The target is a DUF5071 domain-containing protein from Bacilli.

Target sequence: MGIEDLIPKDKFDDSHIDELNTIDKIEVIPILGTLLGWLKDPNWPVAQALFPVLPRFQFELIDHILEIFHSSDDIWKNEILLLMANFDKENIVILAPEIKRIMTNPTSGERLEGTVDYAKTLLDKFAL

Starting antibody Fv, with heavy (H:) and light (L:) chains each numbered sequentially: VH: QVQLQESGPGLVKPSQTLSLTCSFSGFSLSTSDQSYGWIRQPSGKGLEWLAHIFWNDEKYYNPSLKSRLTISKDTSKNQVSLKITSVTAADTAVYFCAHGRYNSNRFDYWGQGTLVTVSS VL: DIQMTQSTSSLSASVGDRVTITCRASQSILYRLNWYQQKPGKAVKLLIYYASVLKSGVPSRFSGSGSGTDYTLTISSLQQEDFATYFCQQLLKYPWTFGQGTKLEIK

Backbone model:
Amino acid sequence: MGIEDLIPKDKFDDSHIDELNTIDKIEVIPILGTLLGWLKDPNWPVAQALFPVLPRFQFELIDHILEIFHSSDDIWKNEILLLMANFDKENIVILAPEIKRIMTNPTSGERLEGTVDYAKTLLDKFAL
Amino acid sequence: QVQLQESGPGLVKPSQTLSLTCSFSGFSLSTSDQSYGWIRQPSGKGLEWLAHIFWNDEKYYNPSLKSRLTISKDTSKNQVSLKITSVTAADTAVYFCAHGRYNSNRFDYWGQGTLVTVSS
Amino acid sequence: DIQMTQSTSSLSASVGDRVTITCRASQSILYRLNWYQQKPGKAVKLLIYYASVLKSGVPSRFSGSGSGTDYTLTISSLQQEDFATYFCQQLLKYPWTFGQGTKLEIK
Repeated sequence: MGIEDLIPKDKFDDSHIDELNTIDKIEVIPILGTLLGWLKDPNWPVAQALFPVLPRFQFELIDHILEIFHSSDDIWKNEILLLMANFDKENIVILAPEIKRIMTNPTSGERLEGTVDYAKTLLDKFAL
Repeated sequence: QVQLQESGPGLVKPSQTLSLTCSFSGFSLSTSDQSYGWIRQPSGKGLEWLAHIFWNDEKYYNPSLKSRLTISKDTSKNQVSLKITSVTAADTAVYFCAHGRYNSNRFDYWGQGTLVTVSS
Repeated sequence: DIQMTQSTSSLSASVGDRVTITCRASQSILYRLNWYQQKPGKAVKLLIYYASVLKSGVPSRFSGSGSGTDYTLTISSLQQEDFATYFCQQLLKYPWTFGQGTKLEIK
């Protein structure tokens, strides 16, 4: 089975998600950005299945997360902030400048979609 | 002020189809990024989520009931509806409609509920 | 399905008491938990979402905490209007499931 077989085929395809808990992290790195894309809609069964698994890769996700925070998809940003509540503090510290940017200089979309409130809650949780 | 009002038959015979309607006031169903749900509560028991429908018409059902449930909305009437086929006494409950933002996975506003009794 | 358990079905307390209501999930739910208040003849109210975020307009005497499988709703100084039934709900995965409720009664 190649690494591409771990990529969900649609919003209902959670058949390989459990394998992500046990496979060598290095094998998963090439597809992490694609896996994060499935978090864009929290109502998708595949998003729900991935949410508890992805914190295993929290360090390897950092650059992808920064790209998401620079995008215009504020619902996706909200899910990423919620996911990050399950990260270790040392990885949150790396992301803290962008989380603080959302608090202090939000885009209009981040204000409208409540992204500021998710960012505040996350910073409070980690005493940052 | 957003208000939700459930409307139903009160009494339904076993094997019939139960039809429920939720009417909205102070809020338009054409609003983007919204979720509309149905939850029920049998007497003296906990709450059971049945289904929800989003502003874009995407639908999700409780798997244990999926074959019997149909959720729909009519934006011109500002109404959300639920049908439950082949009802039994186990479907006797207070039925609530509720609404919130689809990306928050929460129900910010609820109706007062309507009692439906399934009895011969 | 994720089962939500509120082991206390009824709790007696007096105005001014600090009250704690607990909720346990059958598996870790990663803070995806809401608290609701239900009074007879009234619409259910959302109090707290995502385990600890207070909904706008809800009094600050309400707070939520917890992690993993164990979550808590706290009322720091009980008021007359707080006598109600309280439900938790998990939002980690479908089907959305609720606890069976804890009824808070006047002592």

The structures and outcomes that follow are a structural model's predictions, plausible but untested by experiment.

## H:Asp33 and H:Glu58

What happens with tryptophan in place of H:Asp33 and tyrosine in place of H:Glu58?

The variant is less likely to bind, by the model, so the starting design remains the incumbent. Both acids sit near like charges on the target, H:Asp33 by Glu113 and H:Glu58 by Asp41, but H:Glu58 also forms a salt bridge with target Lys11. The variant cannot be placed reliably. Losing that bridge, or adding two bulky rings, may outweigh any relief from repulsion.

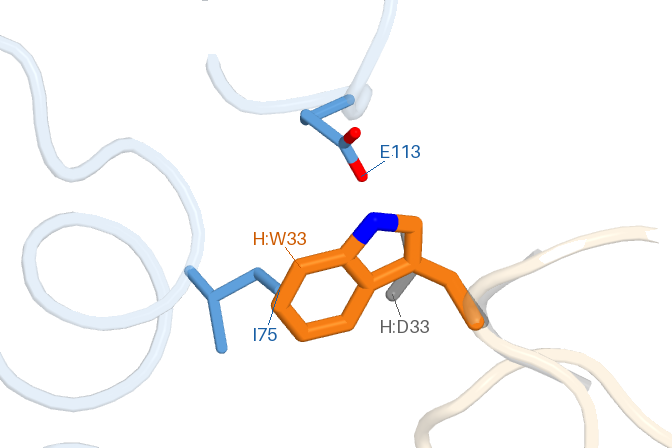
Tryptophan (orange) in place of H:Asp33 (gray), overlaid on the incumbent's pose, with target Ile75 and Glu113 (blue). Each close-up shows one of several predicted models, with close polar atoms joined by dashes; the text follows the consensus of the predictions, so the two can differ.

## H:Tyr60 and L:Leu92

How does the design fare with asparagine in place of H:Tyr60 and phenylalanine in place of L:Leu92?

The predicted effect is negative, and neither substitution is kept. H:Tyr60 in CDR-H2 rests against target Asn43, while L:Leu92 in CDR-L3 only grazes target Gln48, Phe51 and Pro52. The new contacts are uncertain. Asparagine may offer too little packing surface, or phenylalanine may need too much room.

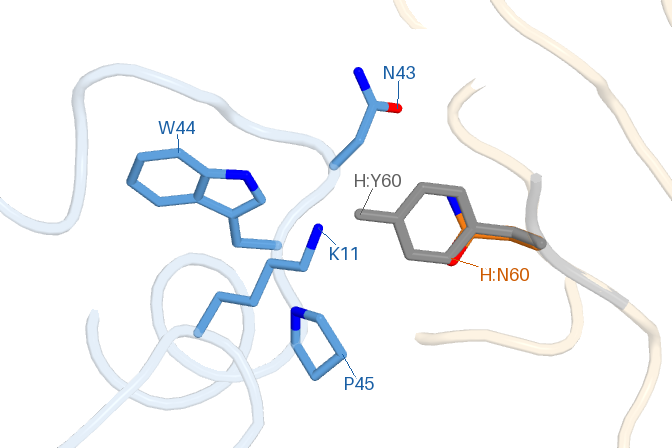
Asparagine in place of H:Tyr60, overlaid on the incumbent's pose, with target Lys11, Asn43 and Trp44.

## L:Arg32

What does valine in place of L:Arg32 do?

It is predicted to be damaging, so arginine stays. This CDR-L1 residue lies against target Phe51 and forms a salt bridge with target Glu79. The model finds no dependable arrangement for the variant, but valine has no charge to pair with the acid and is probably too short to reproduce the packing.

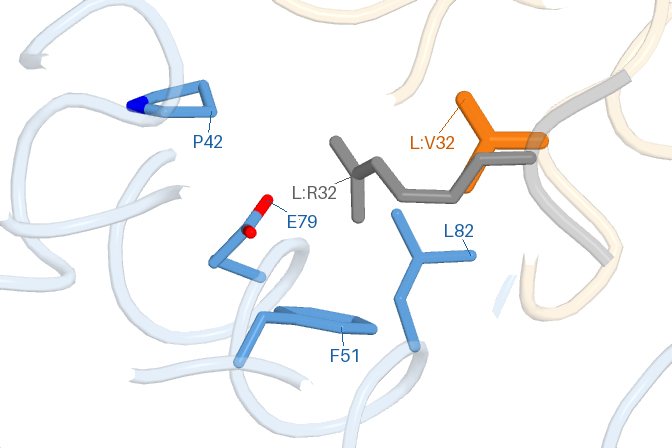
Valine in place of L:Arg32, with target Phe51, Glu79 and Leu82.

## H:Tyr60, H:Tyr102 and L:Tyr94

What follows from asparagine in place of H:Tyr60, phenylalanine in place of H:Tyr102 and glutamine in place of L:Tyr94?

By the model, binding becomes less likely, and the incumbent stands. All three tyrosines meet target Asn43: H:Tyr60 by packing, H:Tyr102 through a backbone hydrogen bond and L:Tyr94 through another hydrogen bond. H:Tyr102 also touches target Ile75, and L:Tyr94 holds target Gln48. Disturbing this cluster may be the cause, though without a trustworthy structure or separate tests, no one substitution can be blamed.

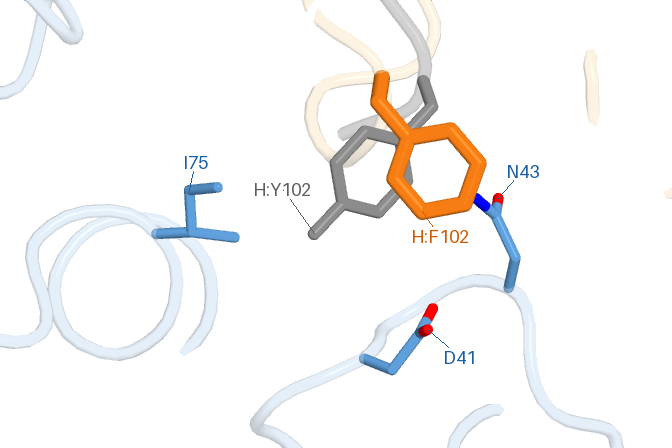
Phenylalanine in place of H:Tyr102, with target Asp41, Asn43 and Ile75.

## L:Lys93 and L:Tyr94

How does CDR-L3 respond to glycine in place of L:Lys93 and asparagine in place of L:Tyr94?

The pair is predicted to be damaging and is dropped. Both original residues lean on target Gln48, and L:Tyr94 adds a backbone hydrogen bond to it alongside its bond to target Asn43. Where the variant sits is unclear. Smaller residues plausibly cover less of this patch, and glycine may loosen the loop.

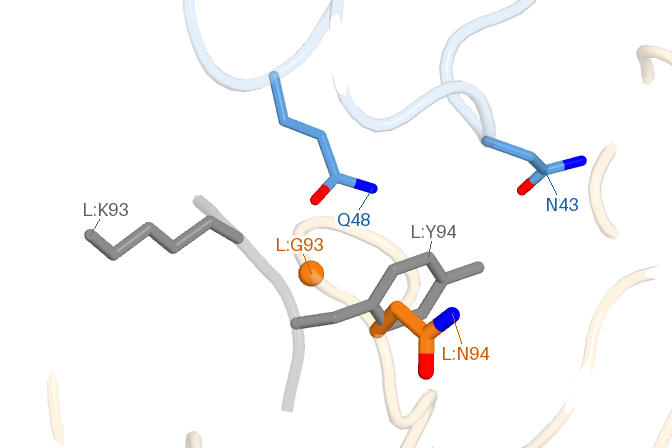
Glycine in place of L:Lys93 and asparagine in place of L:Tyr94, with target Asn43 and Gln48.

## L:Tyr31

What is the effect of tryptophan in place of L:Tyr31?

The predicted effect is negative, leaving the incumbent unchanged. This CDR-L1 tyrosine contacts target Ala85, Asn86 and Lys125, with a hydrogen bond to the lysine. Tryptophan's larger double ring may not fit here, although the modelled complex is too uncertain to show a clash.

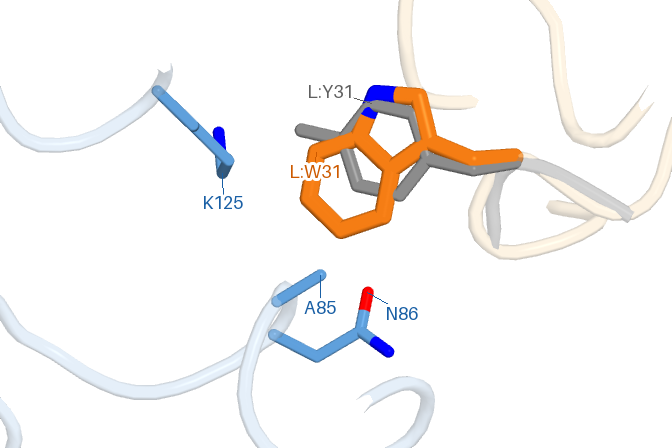
Tryptophan in place of L:Tyr31, overlaid on the incumbent's pose, with target Ala85, Asn86 and Lys125.

## H:Tyr60 and H:Asn103

What comes of methionine in place of H:Tyr60 and tyrosine in place of H:Asn103?

This variant is far more likely to bind, by the model, and becomes the incumbent. Where H:Tyr60 meets target Asn43, methionine meets target Trp44, which H:Phe54 and H:Glu58 now contact too. In CDR-H3, H:Tyr103 keeps the asparagine's contact with target Ile75 but gives up target Pro42. H:Tyr102 gains a hydrogen bond to target Asp41, while L:Lys93 leaves target Gln48.

Flexible, nonpolar methionine may let CDR-H2 settle around the target's tryptophan, but the credit belongs to the two substitutions jointly.

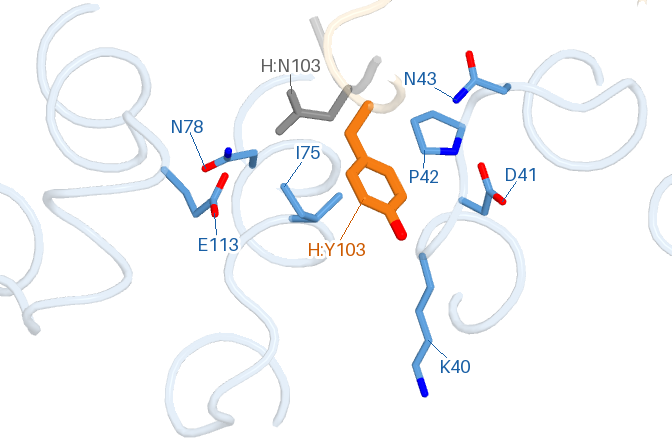
Tyrosine in place of H:Asn103, with target Asp41, Pro42, Asn43 and Ile75.

## H:Tyr103 and L:Tyr94

How about isoleucine in place of H:Tyr103 and leucine in place of L:Tyr94?

The predicted effect is strongly negative, and both tyrosines stay. H:Tyr103 covers target Ile75, while L:Tyr94 engages target Gln48 and hydrogen-bonds to the backbone of target Asn43. No convincing complex emerges for the variant. The replacements lack both ring and hydroxyl, suggesting that hydrophobicity alone is insufficient at one or both positions.

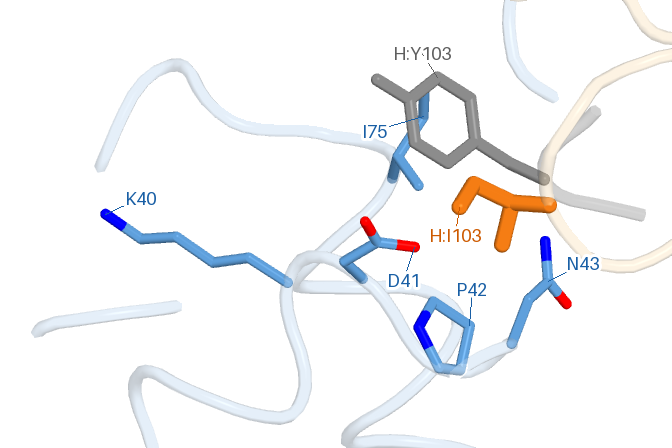
Isoleucine in place of H:Tyr103, with target Asp41, Pro42 and Ile75.

## H:Asn105

What does leucine in place of H:Asn105 do in CDR-H3?

It is predicted to be advantageous and is carried forward. Asparagine only brushes target Pro42 and Asn43, whereas leucine packs against both, and H:Tyr103 gains contact with target Asp41. Because this substitution comes alone, the gain is its own. A nonpolar side chain probably suits the proline's hydrocarbon ring better than an amide does.

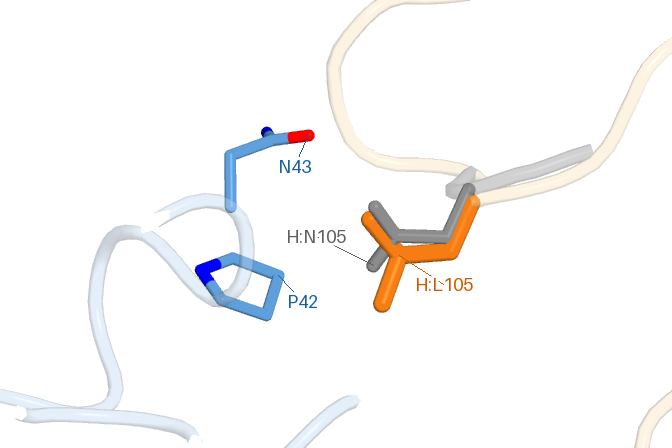
Leucine in place of H:Asn105, with target Pro42 and Asn43.

## H:Ser35, L:Leu30 and L:Tyr31

What happens with arginine in place of H:Ser35, phenylalanine in place of L:Leu30 and leucine in place of L:Tyr31?

The predicted effect is positive, and all three enter the incumbent. In CDR-H1, serine has no stable contact, but the longer arginine reaches target Asn43 with a hydrogen bond. L:Phe30 retains the packing against target Phe51, Pro52 and Asn86 and adds a backbone hydrogen bond to the last. L:Leu31 keeps target Ala85 but loses target Asn86 and Lys125. Elsewhere, L:Val53 picks up target Thr121 and H:Leu105 leaves target Asn43.

The new hydrogen bonds may outweigh the losses, though the individual contributions cannot be separated.

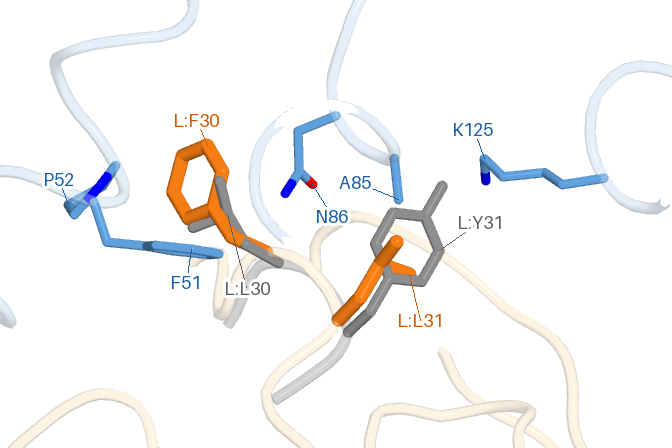
Phenylalanine in place of L:Leu30 and leucine in place of L:Tyr31, with target Phe51, Pro52, Ala85, Asn86 and Lys125.

## L:Phe30, L:Tyr49 and L:Tyr50

How does the design respond to tyrosine in place of L:Phe30, phenylalanine in place of L:Tyr49 and threonine in place of L:Tyr50?

It is less likely to bind, by the model, so the incumbent holds. L:Tyr30 preserves the packing but lacks the backbone hydrogen bond to target Asn86. Framework residue L:Tyr49 rests on target Tyr118, which phenylalanine scarcely reaches. In CDR-L2, L:Thr50 keeps target Leu82 but loses target Tyr118. Uncovering that ring may be the main cost, even though L:Leu31 and L:Arg32 gain contact with target Leu82.

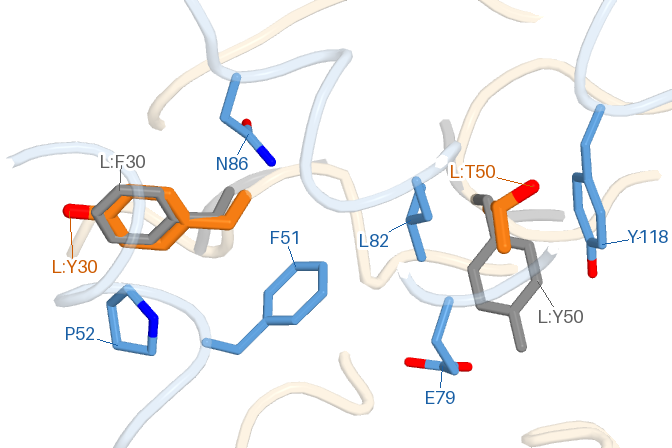
Tyrosine in place of L:Phe30 and threonine in place of L:Tyr50, with target Phe51, Leu82, Asn86 and Tyr118.

## L:Leu31

What follows from glycine in place of L:Leu31?

The substitution is predicted to be tolerated, with no clear gain, so leucine stays. Leucine touches target Ala85, while glycine makes no lasting contact with the target. That packing therefore seems to contribute little.

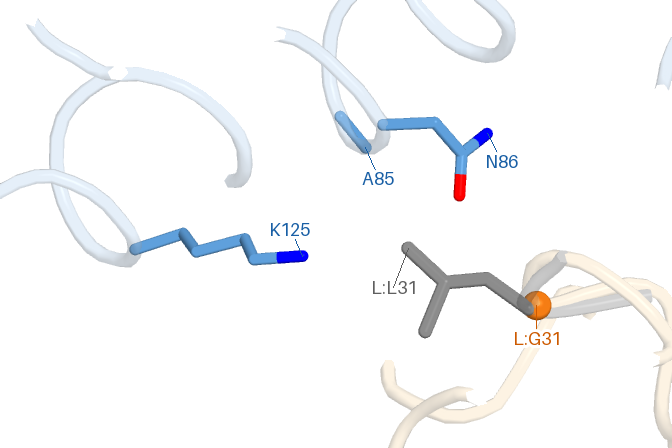
Glycine in place of L:Leu31, with target Ala85, Asn86 and Lys125.

## H:Phe54, H:Leu105 and L:Leu92

What comes of serine in place of H:Phe54, valine in place of H:Leu105 and aspartate in place of L:Leu92?

The combination is predicted to be severely damaging and is discarded. H:Phe54 lies against target Asn43 and Trp44, and serine holds neither. H:Glu58 and H:Met60 also lose target Trp44, and the salt bridge from H:Glu58 to target Lys11 breaks. H:Val105 still meets target Pro42, while L:Asp92 keeps only a glancing contact with target Gln48.

New contacts, from L:Arg32 to target Gln48 and from L:Tyr50 to target Phe51, do not compensate. The collapse of CDR-H2 packing is the likeliest explanation, although the other substitutions may contribute.

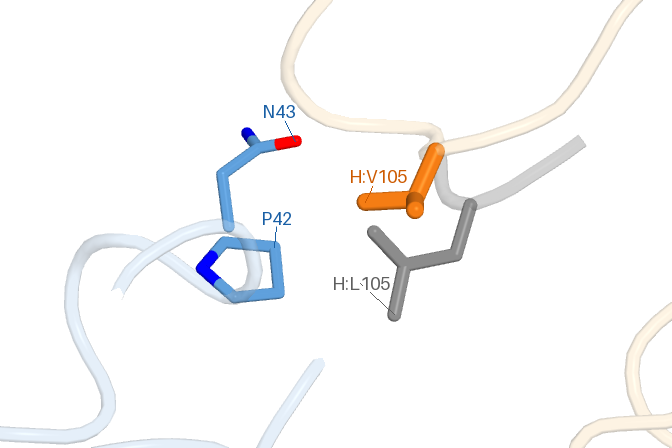
Valine in place of H:Leu105, with target Pro42 and Asn43.

## L:Phe30

What does tyrosine in place of L:Phe30 do on its own?

The predicted effect is about neutral, and the incumbent keeps phenylalanine. Either ring covers target Phe51, Pro52 and Asn86, though the backbone hydrogen bond disappears with tyrosine. That bond thus appears dispensable, which points to L:Tyr49, L:Tyr50 or both as the costly losses when all three positions change together.

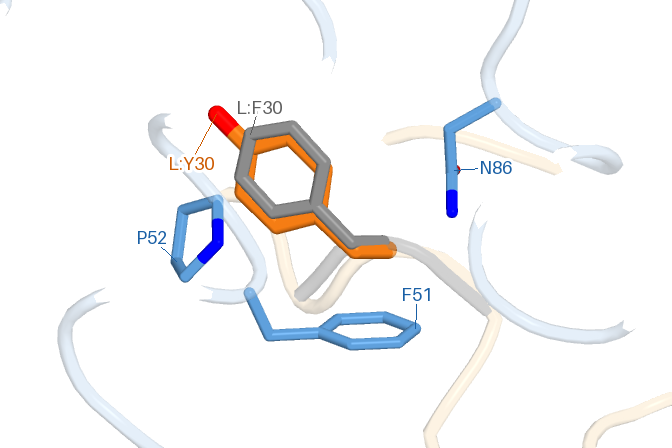
Tyrosine in place of L:Phe30, with target Phe51, Pro52 and Asn86.

## H:Tyr102 and L:Phe30

How does the design fare with threonine in place of H:Tyr102 and asparagine in place of L:Phe30?

By the model, it is less likely to bind, and neither substitution is kept. Threonine retains the backbone hydrogen bond to target Asn43 but loses tyrosine's hydrogen bonds to target Asp41 and Trp44, along with its packing. L:Asn30 touches the same residues as phenylalanine, without the backbone bond. L:Tyr50 trades target Tyr118 for packing against target Phe51 and hydrogen bonds to target Leu82 and Asn86, while L:Val53 loses target Tyr118 and Thr121. Removing H:Tyr102 is a plausible cause, but the light-chain shifts may matter too.

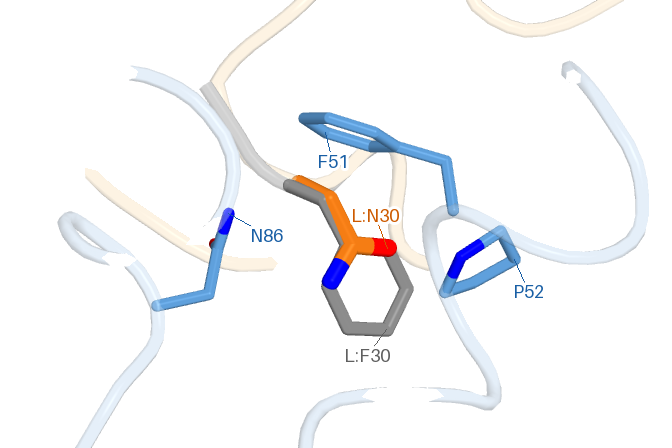
Asparagine in place of L:Phe30, with target Phe51, Pro52 and Asn86.

## What the predictions favor

The best design carries H:Arg35, H:Met60, H:Tyr103, H:Leu105, L:Phe30 and L:Leu31. By the model, it is far more likely to bind than the starting design, and its interface is predicted with confidence.

Its sequence: VH: QVQLQESGPGLVKPSQTLSLTCSFSGFSLSTSDQRYGWIRQPSGKGLEWLAHIFWNDEKMYNPSLKSRLTISKDTSKNQVSLKITSVTAADTAVYFCAHGRYYSLRFDYWGQGTLVTVSS VL: DIQMTQSTSSLSASVGDRVTITCRASQSIFLRLNWYQQKPGKAVKLLIYYASVLKSGVPSRFSGSGSGTDYTLTISSLQQEDFATYFCQQLLKYPWTFGQGTKLEIK

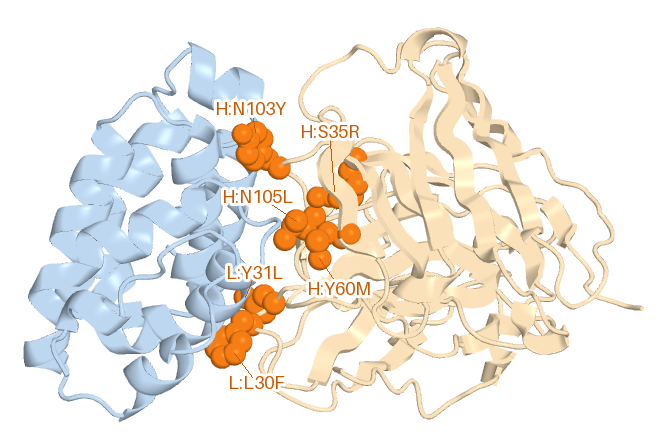
The final complex, with the target pale blue, the binder pale orange and side chains that differ from the start as orange spheres.

The predictions favor surrounding the target loop from Asp41 to Trp44 with packing and hydrogen bonds. That means aromatic side chains at H:Phe54, H:Tyr102, H:Tyr103 and L:Tyr94, nonpolar ones at H:Met60 and H:Leu105, and a long hydrogen-bond donor at H:Arg35. Of these, only H:Leu105 is tested alone.

Around that loop, they favor complementary charges: L:Arg32 with target Glu79, H:Glu58 with target Lys11, and the unvaried H:Arg101 with target Glu113. They also favor keeping L:Tyr49 and L:Tyr50 against target Tyr118, and phenylalanine or tyrosine at L:30 over target Phe51 and Pro52.

Position L:31 accepts leucine or glycine, but tryptophan there is predicted to be damaging. The other changes to avoid, by the model, are removing the salt bridges and trading the interface's aromatic rings for small polar side chains.